# Nanobody design against a bacterial NadR/Ttd14 AAA domain-containing protein

Target, NadR/Ttd14 AAA domain-containing protein: MAGNLKVGVVGACGTGKSELVTRLKKRGIDAHHIAQEHSYTPHMWQIVTNPDILIYLKVSFNVSLERKNFNLTFDEFNEQLQRLRHAEAHADLIINTDSLTPDEVFEDVMTSLLEI

Starting nanobody, numbered sequentially along the chain: QVQLQESGGGLVQAGGSLRLSCAASGRTDGTDSIGWFRQAPGKEREFVAAVNSSGTLTYNADSVKGRFTISRDNAKNTVSLQMNSLKPEDTAVYYCAAGRPLILKKETVLYWGQGTQVTVSS

A model of the two together, with the target as the first chain:
Amino acid sequence: MAGNLKVGVVGACGTGKSELVTRLKKRGIDAHHIAQEHSYTPHMWQIVTNPDILIYLKVSFNVSLERKNFNLTFDEFNEQLQRLRHAEAHADLIINTDSLTPDEVFEDVMTSLLEI
Amino acid sequence: QVQLQESGGGLVQAGGSLRLSCAASGRTDGTDSIGWFRQAPGKEREFVAAVNSSGTLTYNADSVKGRFTISRDNAKNTVSLQMNSLKPEDTAVYYCAAGRPLILKKETVLYWGQGTQVTVSS
Repeated sequence: MAGNLKVGVVGACGTGKSELVTRLKKRGIDAHHIAQEHSYTPHMWQIVTNPDILIYLKVSFNVSLERKNFNLTFDEFNEQLQRLRHAEAHADLIINTDSLTPDEVFEDVMTSLLEI
Repeated sequence: QVQLQESGGGLVQAGGSLRLSCAASGRTDGTDSIGWFRQAPGKEREFVAAVNSSGTLTYNADSVKGRFTISRDNAKNTVSLQMNSLKPEDTAVYYCAAGRPLILKKETVLYWGQGTQVTVSS
């Protein structure tokens, strides 16, 4: 078990960050949801959490709208992506969630963490 | 039984870009992770990046994060490595590699390609 590793999870709205973190915590993983998409400090994820493993969850604009039913404009989505650029560039694991269920995201992440 | 063929290597100036491609053929059932390792003169072969069988999850070594992007096209049975902001220390023979685990390690690679030379001049 990777119980000594601090795991940080970032991503735009609609990627399921909170759901993933909740499931990881139930398995004893020290996982943190980091609201980097709302921060004007590019490296906030590092200042606040400084995780050993950074997981970046990707989503396309159209899928984000479908999942969250937010009144999110394309410009607002792109602003979230801009705030996430530093985290994306430093991510250990990058997961495109467009075609994945929460269960599939969790299984992929757990398998990868056990290999570390 | 699985054959991996790399292409796209060459000579490039520092700061430039190259795109490597790996075509997989033979008895692949699409469950393998595919990735890249590299070996510079006088050094051990080291992991660069990998992508899982579905193409949805990627993992990058610290030395290439933010500069290299791995991608997979299962319809064409190819894996690509886009290398941007190249540095002289990226000079190496690049090997395509395939194995069962989501994150490839040298010890778990089942199939190796022949390698393609990448040379980054200053």

All structures and outcomes here came from computational prediction rather than laboratory measurement.

## Step 1: I to Y at position 103

Changing I to Y at position 103, in the nanobody's CDR3, was predicted to impair binding. I103 had packed against the target's S112, E115 and I116, and its backbone had hydrogen-bonded to E115. The variant could not be placed reliably on the target, so tyrosine's contacts were unknown. Its ring may have been too bulky for this patch at the target's C-terminus. The starting design remained the parent sequence.

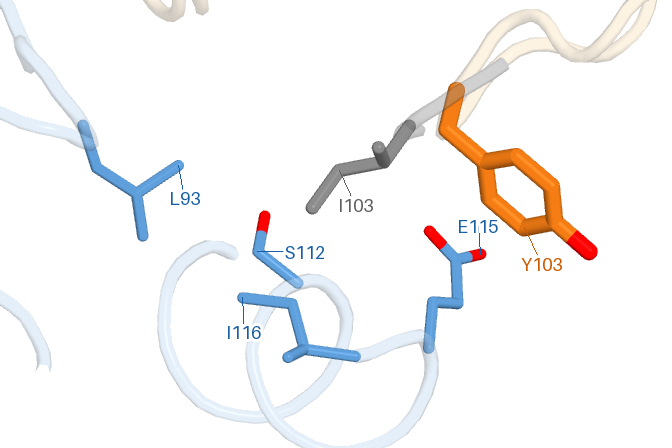
I to Y at position 103 near target L93, S112, E115 and I116, with the old side chain gray, the new one orange and target residues blue. These views use one predicted model apiece and draw its polar contacts as dashes; the description keeps to bonds found in a majority of the models.

## Step 2: T to I at position 56 and Y to W at position 59

Two CDR2 mutations, T to I at position 56 and Y to W at position 59, together scored below the parent sequence. T56 had formed a backbone hydrogen bond with target N96 and touched L100, while Y59 had rested against target D92 and L93. Both replacements added bulk and removed a hydroxyl, but no dependable complex emerged, and neither could be blamed individually. Both were dropped.

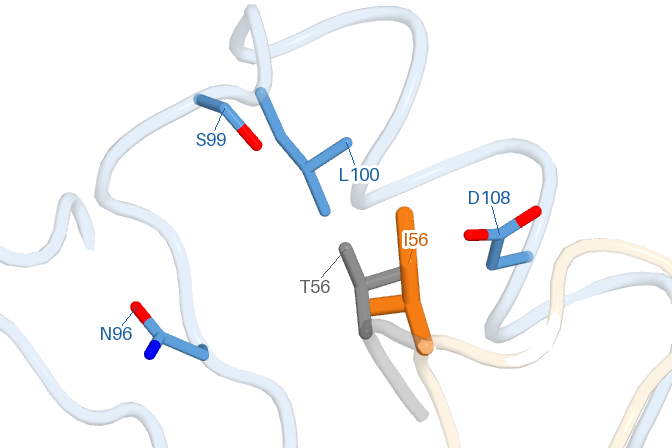
T to I at position 56, with target N96, S99, L100 and D108.

## Step 3: Y to F at position 59 and L to I at position 102

Combining Y to F at position 59 with L to I at position 102 was expected to hurt binding. The first removed the hydroxyl from the ring lying on target D92 and L93. The second moved a side-chain branch in a CDR3 residue that had packed on target T111 and hydrogen-bonded to E115 through its backbone. Conservative as they were, they left the binding mode uncertain, and the cause was unresolved. Neither was kept.

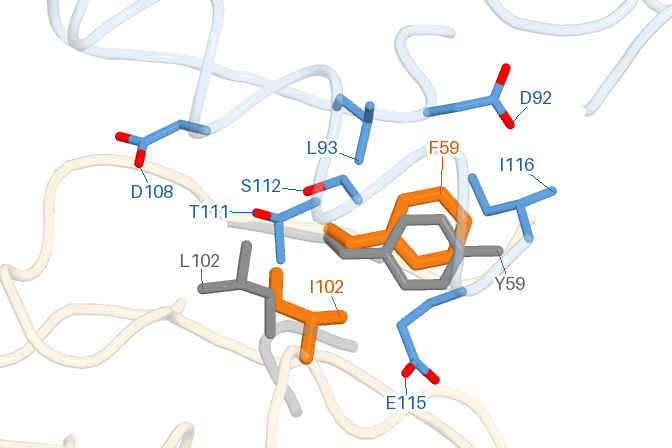
Y to F at position 59 and L to I at position 102, with target residues including D92, L93, T111 and E115.

## Step 4: L to F at position 57

The mutation of L to F at position 57 was predicted to be damaging. In CDR2, L57 had sat against L93 and I95 of a target strand and D108 of a target helix. Phenylalanine gave no trustworthy placement, possibly because the space between strand and helix was too tight for a ring. The parent sequence stayed unchanged.

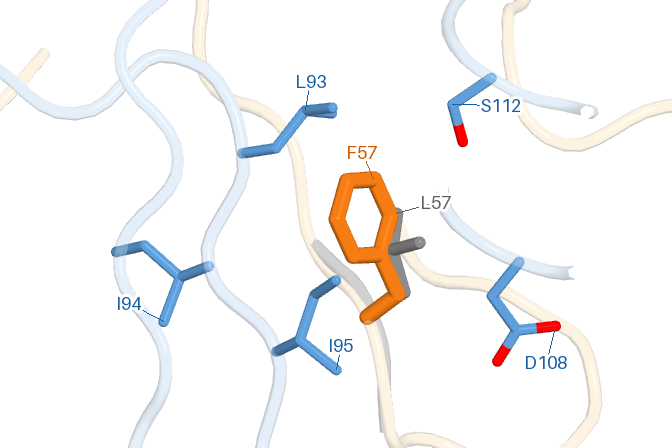
L to F at position 57, with the variant laid onto the earlier design's pose beside target L93, I94, I95, D108 and S112.

## Step 5: T to S at position 56 and L to S at position 57

Together, T to S at position 56 and L to S at position 57 were predicted to improve binding greatly. S56 kept the backbone hydrogen bond to target N96 but no longer packed on L100. S57 only grazed target I94, I95 and D108, giving up leucine's closer packing.

Since the nanobody's positions 56 and 58 paired with the target through backbone hydrogen bonds, smaller side chains may have let the two backbones settle together more easily. This step alone could not divide the credit. The double mutant became the parent sequence.

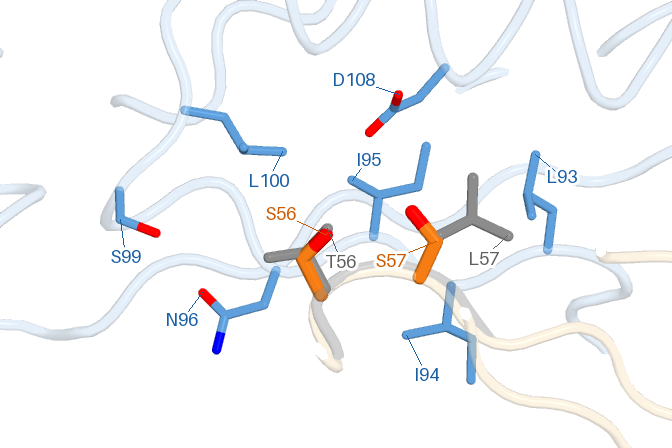
T to S at position 56 and L to S at position 57, with target residues including I94, I95, N96, L100 and D108.

## Step 6: Y to L at position 59

With Y to L at position 59, the design scored far below the parent sequence. Tyrosine had packed against target D92 and L93, whereas the leucine variant had no well-defined position on the target. A shorter, branched side chain probably could not replace the broad ring or its polar tip. Y59 was retained.

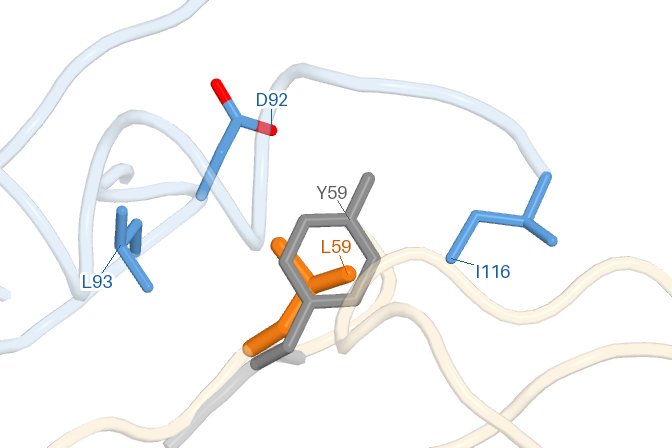
Y to L at position 59, with target D92, L93 and I116.

## Step 7: P to S at position 101

Replacing P with S at position 101, in CDR3, was predicted to be strongly advantageous. Proline had merely packed against target E115, but serine formed a hydrogen bond to it. A hydroxyl is a natural partner for glutamate, and removing proline may also have let the loop adjust.

Elsewhere, the nanobody's K105 regained a hydrogen bond to the E115 backbone that the starting design had shown, and Y59 exchanged its contact with target L93 for one with I116. The parent sequence now carried S56, S57 and S101.

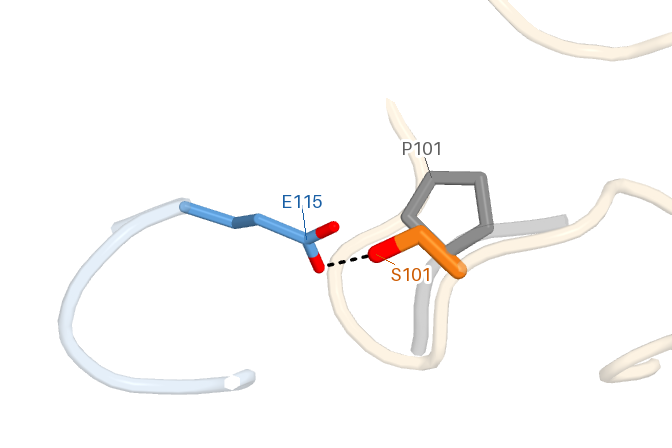
P to S at position 101, with target E115.

## Step 8: S to F at position 101

Changing S to F at position 101 was expected to hurt binding severely. Phenylalanine packed on target T111 and E115 but lost serine's hydrogen bond, and the nanobody's Y59 shifted from target I116 back to L93. A nonpolar ring seemed a poor substitute for a polar partner beside this glutamate. The mutation was discarded.

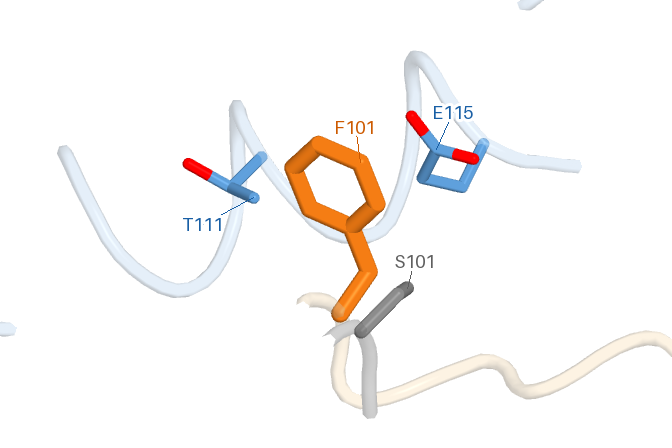
S to F at position 101, with target T111 and E115.

## Step 9: S to M at position 56 and S to K at position 101

The pairing of S to M at position 56 and S to K at position 101 scored below the parent sequence. M56 preserved the backbone bond to target N96 and added packing against it. K101, despite its positive charge, only packed on target E115, with no salt bridge or hydrogen bond.

The nanobody's I103 gained a backbone hydrogen bond to E115 and Y59 picked up target L93, but K105 lost its bond to the E115 backbone. The missing hydrogen bonds may have mattered, though the two mutations could not be separated. Neither was carried forward.

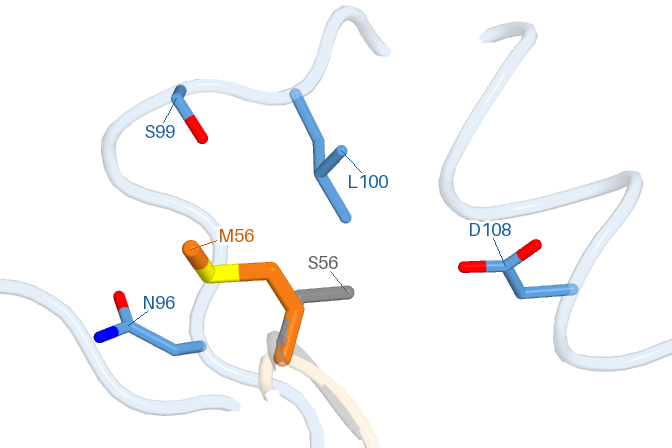
S to M at position 56, with target N96, S99, L100 and D108.

## Step 10: S to G at position 101

The mutation of S to G at position 101 was predicted to impair binding. Glycine made only faint contact with target E115. The backbones of the nanobody's L102 and I103 gained hydrogen bonds to E115, but I103 lost its packing on target S112, and Y59 moved from target I116 to L93. Small size and flexibility were apparently not enough, which pointed to serine's hydroxyl as the useful feature. S101 stayed.

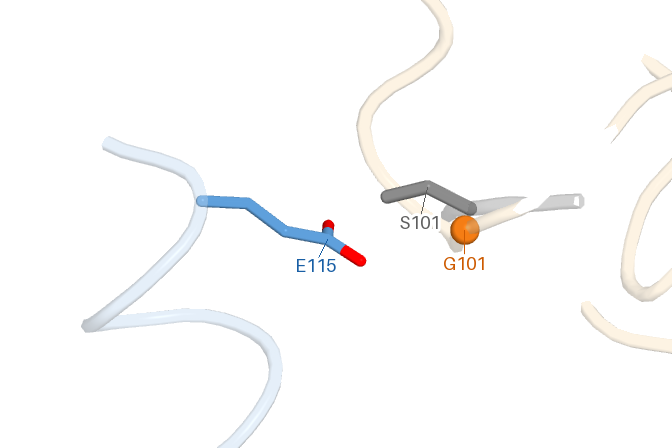
S to G at position 101, with target E115.

## Step 11: S to Y at position 101

Substituting S with Y at position 101 was predicted to be highly damaging. Tyrosine packed against target E115 without hydrogen-bonding to it, and the nanobody's Y59 added a contact with target L93. A hydroxyl probably helped here only when held close to the backbone, as in serine, rather than at the far end of a ring. The parent sequence was kept.

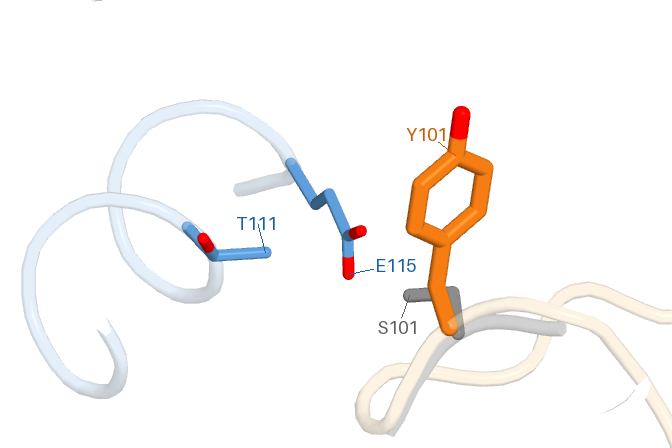
S to Y at position 101, with target T111 and E115.

## Step 12: T to S at position 58 and I to R at position 103

A design with T to S at position 58 and I to R at position 103 scored far below the parent sequence. S58 maintained the backbone hydrogen bond to target I94. R103 still packed on target E115 and I116, but lost S112 and formed no salt bridge.

The nanobody's S57 gained a hydrogen bond to target D108, Y59 traded target I116 for L93, and K105 lost its bond to the E115 backbone. Arginine may have fitted the patch less well than compact isoleucine, but a cost from S58 could not be excluded. Both mutations were dropped.

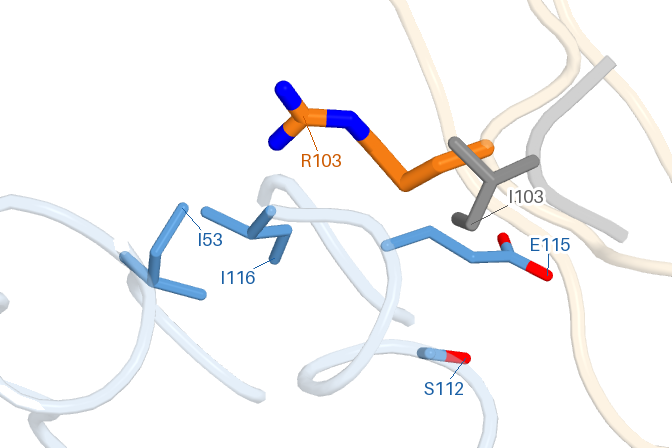
I to R at position 103, with target I53, S112, E115 and I116.

## Step 13: S to T at position 56

Reverting S to T at position 56 was predicted to be tolerated, scoring about level with the parent sequence. Both residues made the same backbone hydrogen bond to target N96, which does not depend on the extra methyl group. This suggested that serine at position 57 had supplied most of the gain in step 5. With no advantage from the reversal, S56 remained.

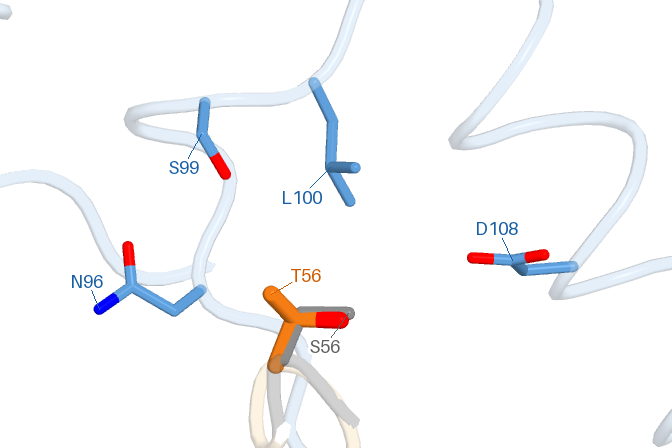
S to T at position 56, with target N96, S99, L100 and D108.

## Step 14: S to G at position 56 and S to I at position 101

Introducing S to G at position 56 alongside S to I at position 101 was expected to hurt binding badly. The serines had hydrogen-bonded to target N96 and E115, respectively, and the variant yielded no credible complex. Glycine might have loosened the CDR2 backbone, while isoleucine lacked a hydroxyl for E115, but their separate effects were unknown. Both serines were retained.

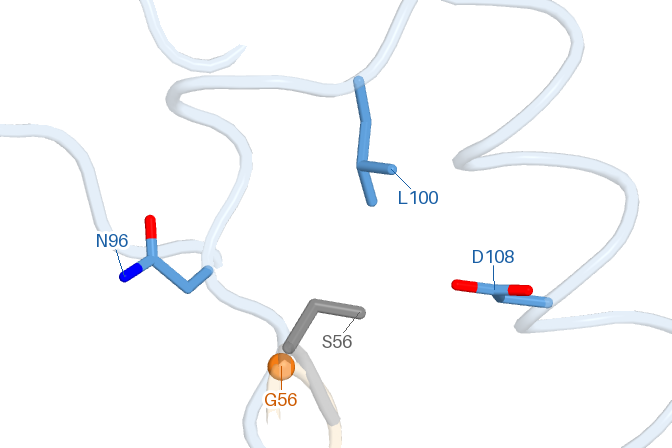
S to G at position 56, with target N96, L100 and D108.

## Step 15: D to Y at position 32

Changing D to Y at position 32, in CDR1, left predicted binding essentially unchanged. Neither residue touched the target consistently, which probably explained why so large a change in size and charge mattered so little. The mutation was not adopted.

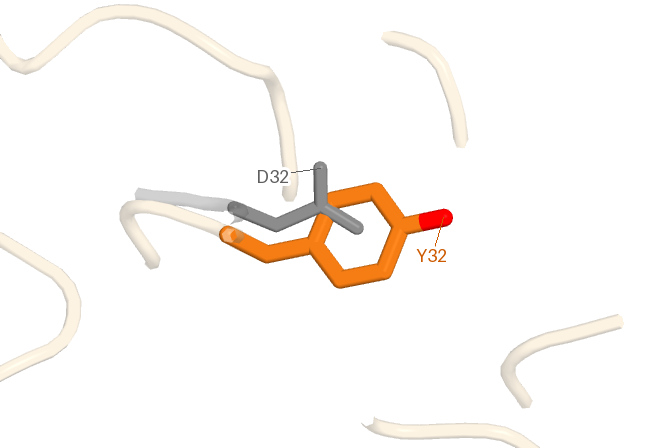
D to Y at position 32, with no target residue close enough to be drawn.

## Step 16: Y to L at position 59

Tested in the parent sequence carrying S101, Y to L at position 59 was predicted to impair binding sharply. Tyrosine now bridged target D92 and I116, and leucine again left the nanobody without a reliable placement. The agreement with step 6 suggested that tyrosine's shape or chemistry mattered in both backgrounds. Y59 stayed.

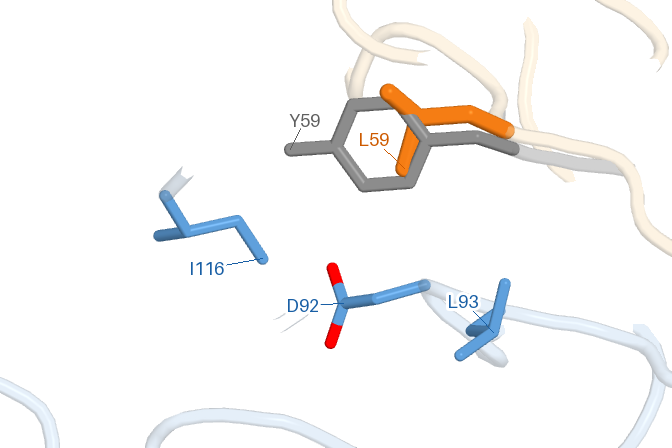
Y to L at position 59, with target D92, L93 and I116.

## Step 17: D to F at position 29

The mutation of D to F at position 29 scored about the same as the parent sequence. This CDR1 position made no persistent target contact before or after, so the added ring appeared to have nothing to pack against. D29 was kept.

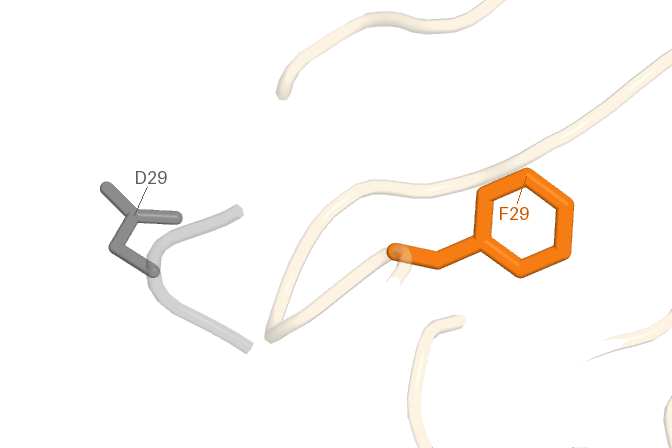
D to F at position 29, with the old binder laid onto the new pose and no target residue close enough to be drawn.

## The final design and what the predictions favored

The best design came from step 7 and carried T to S at position 56, L to S at position 57 and P to S at position 101. It scored far above the starting design, and its interface was modelled with confidence.

Final nanobody: QVQLQESGGGLVQAGGSLRLSCAASGRTDGTDSIGWFRQAPGKEREFVAAVNSSGSSTYNADSVKGRFTISRDNAKNTVSLQMNSLKPEDTAVYYCAAGRSLILKKETVLYWGQGTQVTVSS

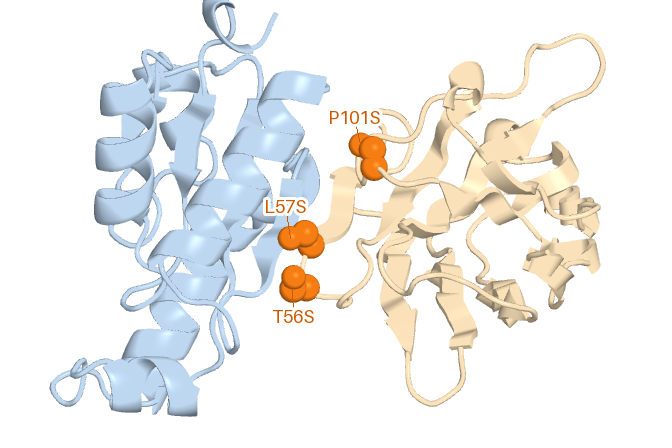
The whole final complex, with the target pale blue, the nanobody pale orange and the side chains that differ from the start as orange spheres.

The predictions favored a binder that paired its backbone with the target's strand and the adjoining loop. Nanobody S56, T58 and N60 formed backbone hydrogen bonds with target N96, I94 and D92, respectively. Serine or threonine suited position 56, and position 57 appeared to prefer a small serine over leucine or phenylalanine. Position 59 favored tyrosine, packed between target D92 and I116.

The framework extended this interface. Nanobody K65 formed a salt bridge with target D92, packed along H90 to D92 and hydrogen-bonded to the H90 backbone, while G66 made a backbone bond with target A89. Nanobody D62 lay near the like-charged D92. None of these framework positions was varied, so their preferences remained untested.

At the target's C-terminus, the predictions favored serine at nanobody position 101 to hydrogen-bond with E115, and a compact hydrophobic isoleucine at 103 to cover S112, E115 and I116. Nanobody K105 added a bond to the E115 backbone, whereas the two CDR1 mutations offered nothing. The predictions argued against aromatic rings at 57, 101 and 103, glycine or proline at 101, and leucine at 59. Positive charges at 101 or 103, tested only alongside other mutations, formed no salt bridge with E115 and brought no predicted benefit.